Interviewer: The target is the DUF1488 domain-containing protein from Rhizobacter sp. Root1221: MRQLRRHPSPQPGRSARLFTRSLAMTTPFPAFFHPDSKAVRFSVLIDDQPVGASITQSTLHYRFRPTSVNEDPLETYTANAKQIEDAVRRRVAEGSLEPVMVREFDLRQGV
The starting antibody Fv, heavy chain (HC) then light chain (LC), each numbered sequentially: VH: EVQLVESGGGLIQPGGSLRLSCAASGLTVSDYDMSWVRQAPGKGLEWVSVIYVFGRTRYADSVKGRFTISRDNSKNTLYLQMNSLRAEDTAVYYCARLDEELDSWGQGTLVTVSS VL: DIQMTQSPSSLSASVGDRVTITCQASQDIKKGLNWYQQKPGKAPKLLIYDADKLQTGVPSRFSGSGSGTDFTFTISSLQPEDIATYYCQQSYDNVYTFGQGTRLEIK

Backbone model:
């Protein structure tokens, strides 16, 4: 608990929480596709804390675009972000540590 | 081609300190979760520490409070600062990228902690 | 932490034999389990990820199965170059816990 990574700068108010740390450490970041690992990397706010996560191109394809060719993984992620982020929340609630690597087995079947 | 090259190992007395370095080429260390894994002579693999893409760190209980993982992105280098060394820290230390679908390992650097 | 227990700790087999190694997790890890090979004097090498997916370039005689807490690694027909120590590793929560290893020798 005392192992906070944030800088010791005081930050006022509740509206300033998202600006308490540098972008390289604990700051939320936009989703992006990383070509070498073939994964979309993103963050999810859980109890006002950013939690890092990823989902592979192959998981995105087989779960969400199984008949497509040449689809953009980042567009697939964006179109399905709520479902994917909910999977991250479930993993964290079950005790998974950051970063949460979302697998096919973490995604609920349709409905 | 990915290459990870560890250095900084050697012989040290108990209570001493060493800093291990892992110079990377063919990958950018800030783009991956980067780990240290050690192997005592004749023993199995023991995960030691990780620094995640987003900067958070985790440590095995056996080293928590004594070891610090860090990286210098301008030098594309991963570090392990080891303080208060004990005989049981004697091992080959590997720098590794442990991804769910990929792995990359160095060849290791030997740390011997002995009187 | 999630603990991984391998069995057996060592085994000897003849060329051509089917070899089976098991790994048990202390909690449900779904399919978040990897298998590594380490040949003498070398760094480890990933063979199988997510319990049953073969890494690129790995011979098809290697396979994995299981989910939850019980996992199996199989070599369908042992070859002389398969002498190594084999490790399971959970990849479910990203702290990368390894099993103790199984030393495989050729008779």
């Amino acid at each position: 608990m005392r192992q906070l990574r944030r800088h010791p700068s005081p930050q006022p108010g509740r509206s300033a929480r998202l600006f308490t740390r540098s972008l390289a450490m604990t700051t939320p970041f936009p989703a992006f596709f990383h070509p070498d690992s073939k994964a979309v990397r993103f963050s999810v706010l859980i109890d006002d804390q950013p939690v890092g996560a990823s989902i592979t191109q192959s998981t995105l394809h087989y779960r969400f675009r199984p008949t497509s060719v040449n689809e953009d993984p980042l567009e697939t992620y964006t179109a399905n972000a709520k479902q994917i982020e909910d999977a991250v929340r479930r993993r964290v609630a079950e005790g998974s540590l950051e970063p949460v690597m979302v697998r096919e087995f973490d995604l609920r079947q349709g409905v | 081609e990915v290459q990870l090259v560890e250095s900084g190992g050697g012989l040290i007395q108990p209570g001493g300190s060493l800093r291990l370095s892992c110079a990377a080429s063919g990958l950018t260390v800030s783009d991956y979760d980067m780990s240290w894994v050690r192997q005592a002579p004749g023993k199995g693999l023991e995960w030691v520490s990780v620094i995640y893409v987003f900067g958070r760190t985790r440590y095995a209980d056996s080293v928590k409070g004594r070891f610090t993982i860090s990286r210098d992105n301008s030098k594309n280098t991963l570090y392990l600062q080891m303080n208060s060394l004990r005989a049981e820290d004697t091992a080959v230390y590997y720098c590794a990228r442990l991804d769910e679908e990929l792995d990359s390992w160095g060849q290791g650097t030997l740390v011997t902690v002995s009187s | 932490d999630i603990q991984m227990t391998q069995s057996p700790s060592s085994l000897s087999a003849s060329v051509g034999d089917r070899v089976t190694i098991t790994c048990q997790a202390s909690q449900d890890i779904k399919k978040g389990l990897n298998w590594y090979q380490q040949k003498p004097g070398k760094a480890p090498k990933l063979l199988i990820y997510d319990a049953d997916k073969l890494q690129t370039g790995v011979p098809s005689r290697f396979s994995g199965s299981g989910s939850g807490t019980d996992f199996t690694f199989t070599i369908s027909s042992l070859q002389p170059e398969d002498i190594a120590t084999y490790y399971c590793q959970q990849s479910y929560d990203n702290v990368y816990t390894f099993g103790q290893g199984t030393r495989l020798e050729i008779k």
Nothing here was tested in the lab; the structures and every effect on binding are a model's predictions.

Interviewer: The first mutant has aspartate in place of HC Glu100 and valine in place of LC Lys31. What did the old residues do?

Designer: HC Glu100, in CDR-H3, forms a salt bridge with the target's Arg103. LC Lys31, in CDR-L1, rests against the target's Phe105. The double mutant is predicted to bind far worse, so the starting design remains the baseline. Neither new side chain is placed clearly enough to read its contacts. Aspartate keeps the negative charge but is shorter, so it may reach Arg103 less well; the valine's share can't be separated.

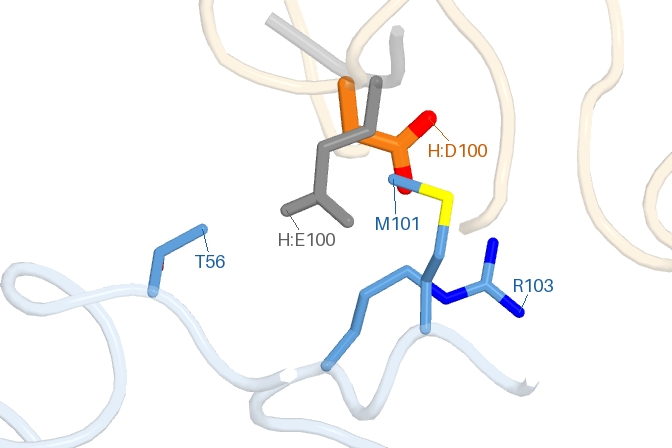
Aspartate (orange) in place of HC Glu100 (gray), with the target's Thr56, Met101 and Arg103 in blue. Only one of the repeated predictions is pictured each time, with dashes for its possible hydrogen bonds; some don't hold up in repeat predictions, and the text doesn't count them.

Interviewer: Next, tryptophan in place of LC Tyr96, in CDR-L3.

Designer: Tyr96 has no steady contact with the target. The mutant scores level with the baseline, which stays put. The tryptophan now lies against the target's Met101, and HC Glu101 gains a hydrogen bond to the target's Ser58. The extra contacts bring no predicted gain, and they don't show why.

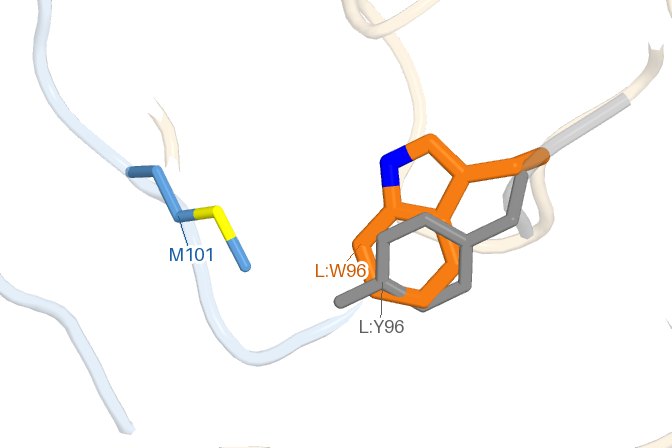
Tryptophan in place of LC Tyr96, beside the target's Met101.

Interviewer: Now a pair: aspartate in place of HC Val53 and methionine in place of LC Tyr92.

Designer: HC Val53, in CDR-H2, touches the target's Arg41. LC Tyr92, in CDR-L3, does more: it hydrogen-bonds to the target's Arg91 and Glu94 and lies against Arg91 and Phe105. By the model, this mutant is less likely to bind, and the baseline is unchanged. Neither replacement settles into a clear position. Methionine's side chain can't replace tyrosine's hydrogen bonds, which may be part of the loss, but the two changes came together.

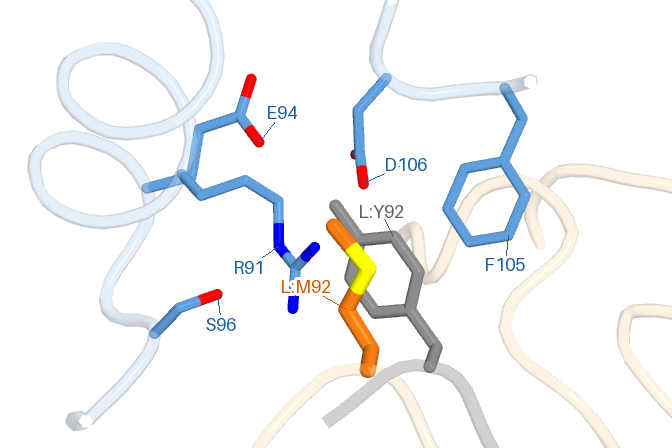
Methionine in place of LC Tyr92, near the target's Arg91, Glu94, Ser96, Phe105 and Asp106.

Interviewer: What about isoleucine in place of HC Arg56?

Designer: Arg56, in CDR-H2, makes a salt bridge with the target's Glu98. Even so, the mutant comes out about equal to the baseline, and isn't carried forward. The isoleucine touches Glu98 and Pro99 as the whole pose shifts, bringing HC Tyr52 onto the target's Met101 and HC Asp31 against its Asp36. Greasy contact with Pro99 may offset the lost charge pairing.

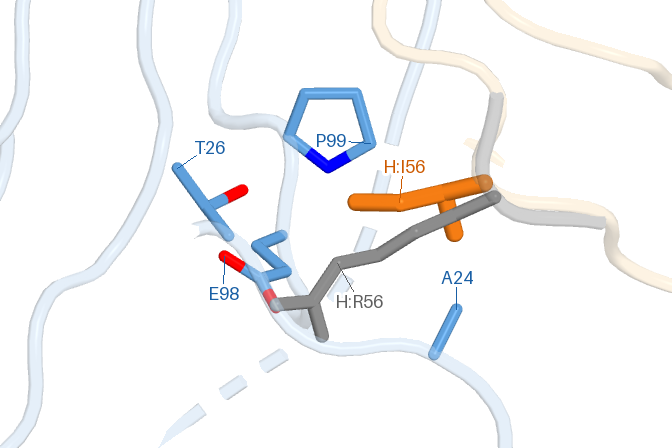
Isoleucine in place of HC Arg56, with the old binder laid onto the new pose, near the target's Ala24, Thr26, Glu98 and Pro99.

Interviewer: Take that same isoleucine and add serine in place of HC Asp31.

Designer: In the starting design, Asp31, in CDR-H1, hydrogen-bonds to the target's His34, while Arg56 pairs with Glu98. This double mutant is predicted to bind better and becomes the baseline. Ser31 hydrogen-bonds to the target's Asp36, Ile56 rests on Glu98, and HC Glu101 bonds to Ser58. Since isoleucine alone changed little, the serine seems to matter here, probably because it is neutral beside the negative Asp36.

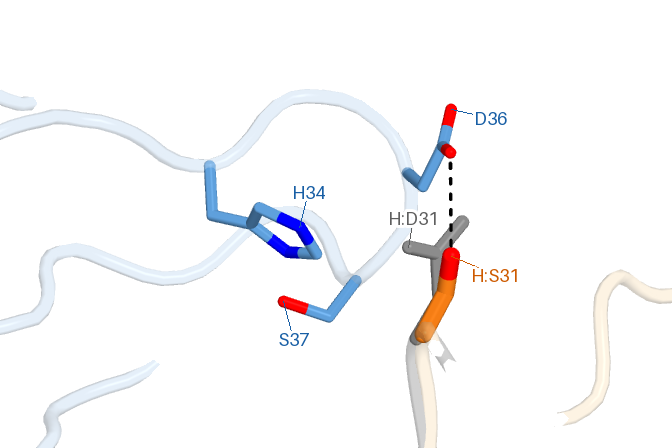
Serine in place of HC Asp31, with the old binder laid onto the new pose, near the target's His34, Asp36 and Ser37.

Interviewer: Then aspartate in place of HC Ser31, together with lysine in place of LC Ser91.

Designer: Ser31 holds its hydrogen bond to the target's Asp36. LC Ser91, in CDR-L3, bonds to the target's Arg103 through its own backbone. The mutant scores below the baseline, which stays as it was. Asp31 returns to His34 but sits near Asp36, where two negative charges should repel. Lys91 keeps the backbone bond, though it adds positive charge near Arg103, so blame can't be assigned to one change.

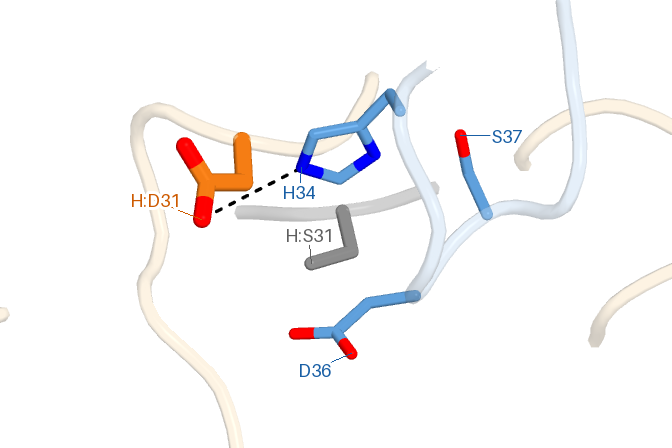
Aspartate in place of HC Ser31, near the target's His34, Asp36 and Ser37.

Interviewer: Two light-chain changes now: threonine in place of Asp50 and asparagine in place of Ser91.

Designer: LC Asp50, in CDR-L2, lies against the target's Phe105, and Ser91 makes its backbone bond to Arg103. The model sees no real difference in binding, and the baseline is kept. Thr50 still touches Phe105 and Asn91 still makes the backbone bond, which fits the flat result, although HC Glu101 loses its bond to Ser58.

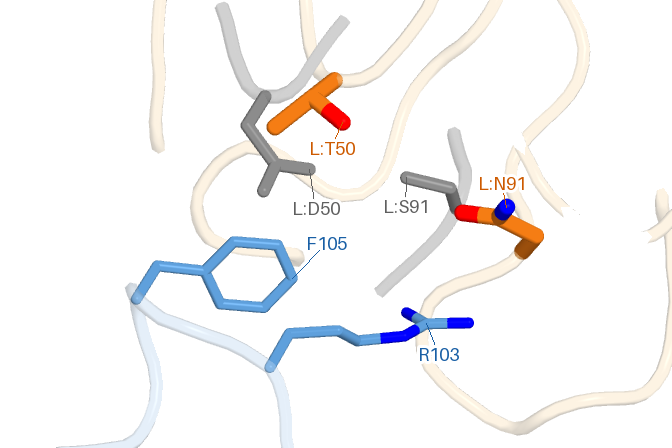
Threonine in place of LC Asp50 and asparagine in place of LC Ser91, near the target's Arg103 and Phe105.

Interviewer: And phenylalanine in place of HC Tyr52?

Designer: Tyr52, in CDR-H2, sits on the target's Pro99 and Met101. By the model, the mutant is more likely to bind, so it becomes the baseline. Phe52 covers the same two residues. The pose moves, Ile56 now reaches Pro99 too, and LC Asn94 leaves Met101. Losing a hydroxyl against a mostly greasy patch probably helps.

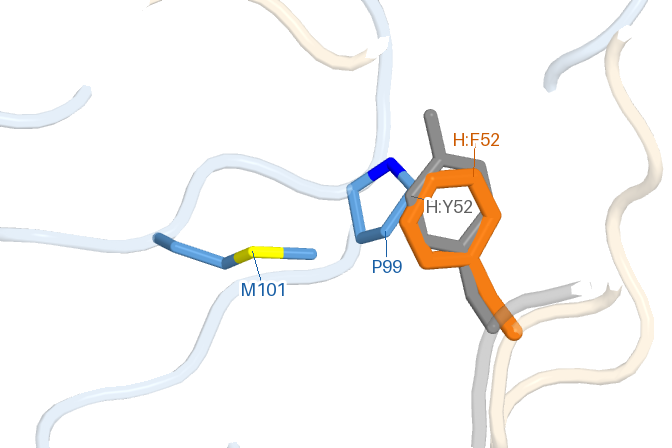
Phenylalanine in place of HC Tyr52, against the target's Pro99 and Met101.

Interviewer: Next, tryptophan in place of HC Phe54, with arginine in place of LC Asn94.

Designer: Phe54, in CDR-H2, touches the target's Phe29, Arg41, Gly52, Ala53 and Pro99. LC Asn94, in CDR-L3, hydrogen-bonds to the backbone of the target's Leu97 and Glu98. This mutant scores far below the baseline, which is retained. Trp54 reaches Met25 but leaves Gly52 and Ala53, and HC Phe52 loses Met101. Arg94 lies near Arg103, where like charges should repel. The pair doesn't show which change costs more.

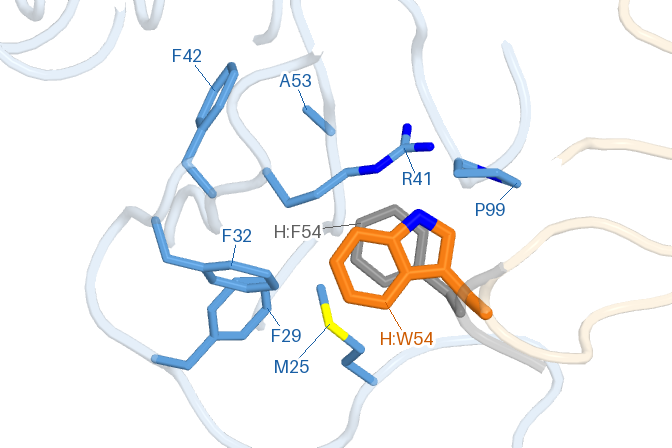
Tryptophan in place of HC Phe54, near the target's Met25, Phe29, Phe32, Arg41, Phe42, Ala53 and Pro99.

Interviewer: Glutamine twice on the heavy chain, in place of Ser31 and of Glu101.

Designer: Ser31 bonds to the target's Asp36, and Glu101, in CDR-H3, bonds to the target's Thr56 and Ser58. The mutant is predicted to bind worse, and the baseline stands. Gln31 turns to His34, and Gln101 touches Thr56 without its hydrogen bonds. Contacts from Ile56 to Pro99 and from LC Asp50 to Phe105 also vanish. The lost hydrogen bonds are a likely cause, with both positions involved.

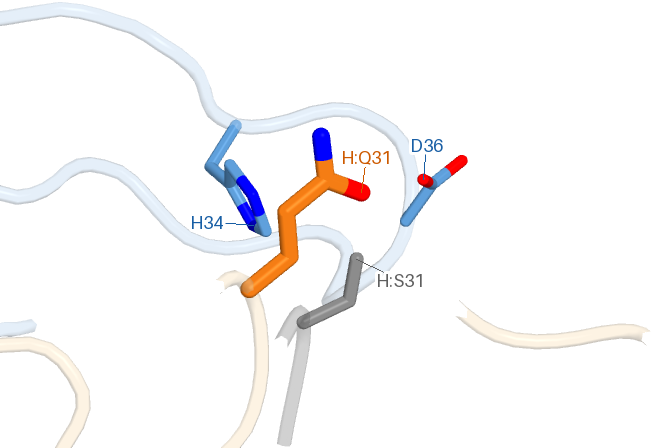
Glutamine in place of HC Ser31, near the target's His34 and Asp36.

Interviewer: Now aspartate in place of HC Val53 and tyrosine in place of HC Ile56.

Designer: Val53 rests on the target's Arg41, and Ile56 on Glu98 and Pro99. The model puts the mutant below the baseline, so nothing changes hands. Yet Asp53 forms a salt bridge with Arg41, and Tyr56 keeps both old contacts while adding Met25. The contacts don't explain the drop.

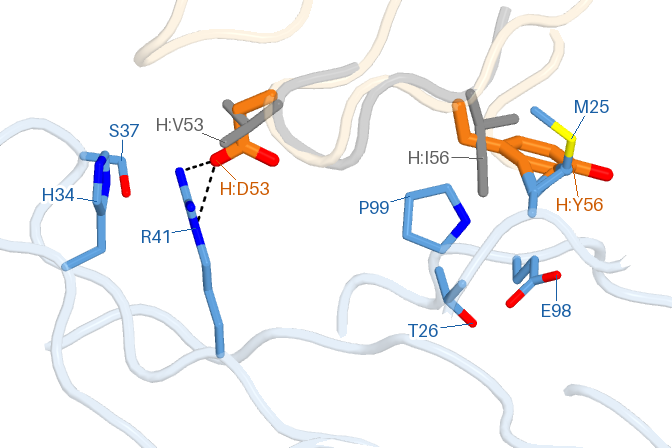
Aspartate in place of HC Val53 and tyrosine in place of HC Ile56, near the target's Met25, Thr26, His34, Ser37, Arg41, Glu98 and Pro99.

Interviewer: Let's isolate arginine in place of LC Asn94.

Designer: Asn94 bonds to the backbone of the target's Leu97 and Glu98. On its own, the replacement is still predicted to bind worse, and the baseline holds. Arg94 lies on Pro99 instead, and HC Phe52 lets go of Met101. The loss of asparagine's hydrogen bonds likely contributes.

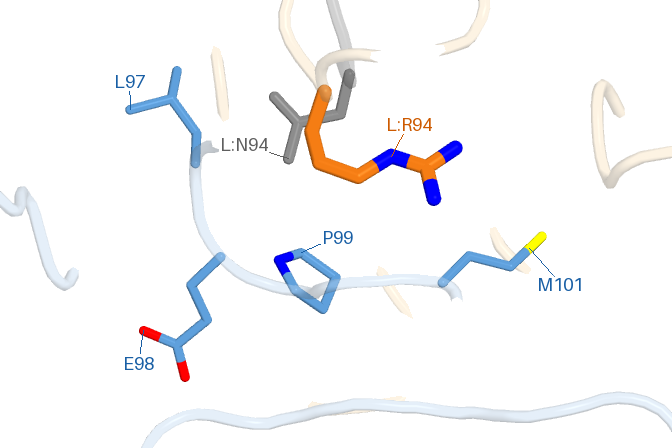
Arginine in place of LC Asn94, near the target's Leu97, Glu98, Pro99 and Met101.

Interviewer: Histidine in place of HC Ile56?

Designer: Ile56 touches the target's Glu98 and Pro99. With histidine there, the design is less likely to bind, by the model, and the baseline survives. His56 hydrogen-bonds to Thr26 and Glu98 but gives up Pro99. In this baseline, the new polar contacts apparently don't repay the lost greasy one.

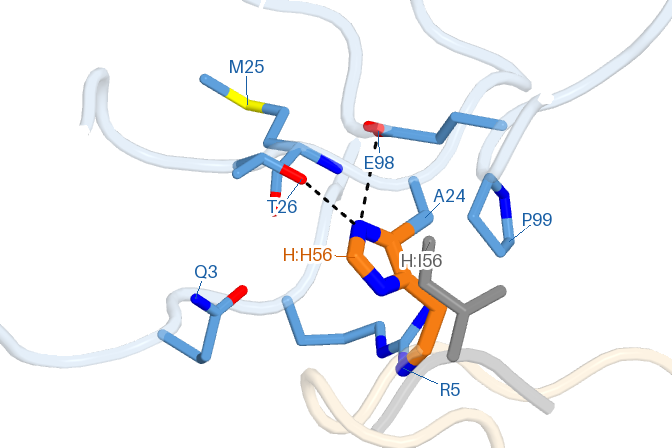
Histidine in place of HC Ile56, near the target's Gln3, Arg5, Ala24, Met25, Thr26, Glu98 and Pro99.

Interviewer: Aspartate in place of LC Ser91.

Designer: Ser91 contributes its backbone bond to the target's Arg103. The mutant is predicted to bind about as well as the baseline, which isn't replaced. Asp91 keeps that bond and adds a salt bridge to Arg103, while LC Asp50 loses touch with Phe105. The gain and the loss may cancel.

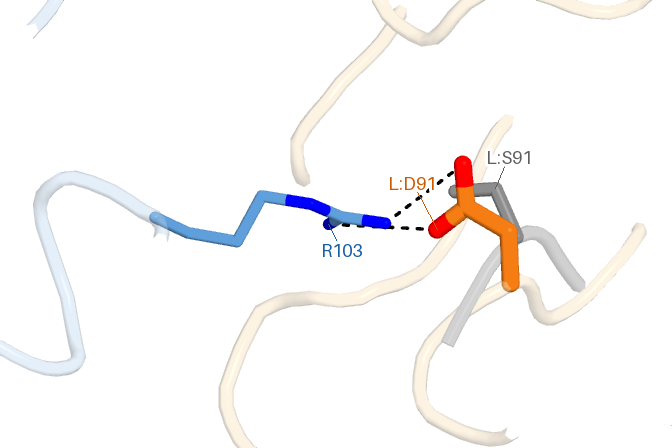
Aspartate in place of LC Ser91, beside the target's Arg103.

Interviewer: Isoleucine in place of HC Tyr32, and tryptophan in place of HC Phe54.

Designer: Tyr32, in CDR-H1, touches the target's Asp36 and Ser37 and hydrogen-bonds to Asp36's backbone. Phe54 spans Phe29, Arg41, Gly52, Ala53 and Pro99. The mutant scores above the baseline and replaces it. Ile32 keeps its contacts but not the bond; HC Arg97 now bonds to Asp36's backbone instead. Trp54 covers Arg41, Gly52 and Pro99, and HC Asp33 gains a salt bridge with Arg41. That new charge pairing may help, but credit can't be split between the two replacements.

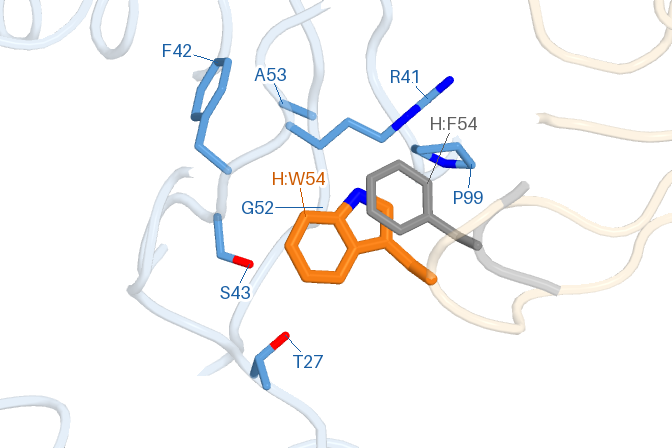
Tryptophan in place of HC Phe54, near the target's Thr27, Arg41, Phe42, Ser43, Gly52, Ala53 and Pro99.

Interviewer: Histidine in place of HC Arg58, with tryptophan in place of LC Tyr96.

Designer: Arg58, in CDR-H2, lies on the target's Leu97 and bonds to Glu98's backbone; Tyr96 has no steady contact. The pair is predicted to bind worse, and the baseline stays. His58 keeps both contacts, Trp96 finds none, and LC Asn94 loses its bond to Glu98. Tryptophan alone was neutral in the starting design, so suspicion leans towards histidine, but the contacts give no clear reason.

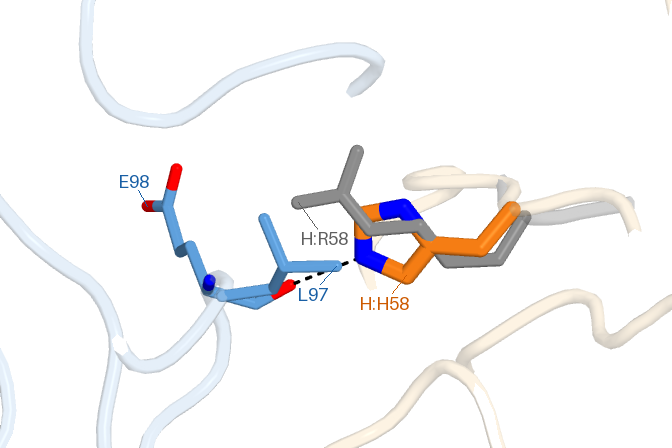
Histidine in place of HC Arg58, near the target's Leu97 and Glu98.

Interviewer: Which design finishes on top?

Designer: The one with Ser31, Ile32, Phe52, Trp54 and Ile56 on the heavy chain, predicted to bind far better than the start: VH: EVQLVESGGGLIQPGGSLRLSCAASGLTVSSIDMSWVRQAPGKGLEWVSVIFVWGITRYADSVKGRFTISRDNSKNTLYLQMNSLRAEDTAVYYCARLDEELDSWGQGTLVTVSS VL: DIQMTQSPSSLSASVGDRVTITCQASQDIKKGLNWYQQKPGKAPKLLIYDADKLQTGVPSRFSGSGSGTDFTFTISSLQPEDIATYYCQQSYDNVYTFGQGTRLEIK

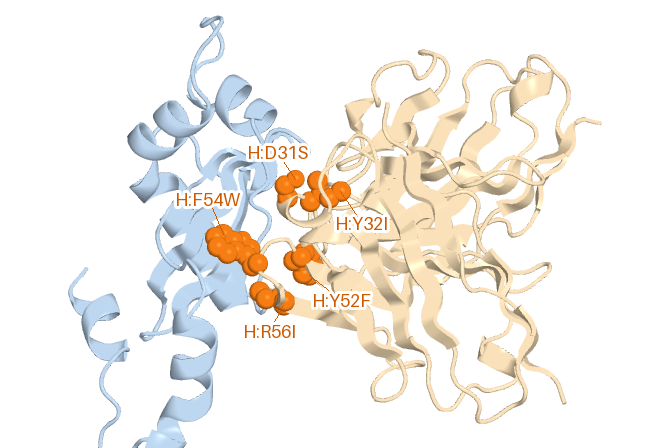
The whole final complex, target pale blue and binder pale orange, with the side chains that differ from the start as orange spheres.

Interviewer: So what does this target want from a binder?

Designer: The predictions favor a greasy, aromatic CDR-H2 over the target's Pro99 and Met101. Phenylalanine at HC 52 has the clearest support. At HC 56, isoleucine suits better than histidine; tryptophan at HC 54 won only alongside Ile32 and lost alongside LC Arg94.

Near the target's Asp36, a small neutral serine at HC 31 looks best, though aspartate and glutamine each failed in company. For Arg103, keep HC Glu100; shortening it came with a large predicted loss, in a pair. HC Glu101 and LC Tyr92 also look worth keeping for their hydrogen bonds, with the same caveat.

Keep asparagine at LC 94 and avoid arginine there. Avoid aspartate at HC 53, which lost in two pairs, even with a salt bridge. LC 91 tolerates aspartate, and asparagine beside Thr50, perhaps because its backbone does the work. A new contact alone is no promise of better predicted binding.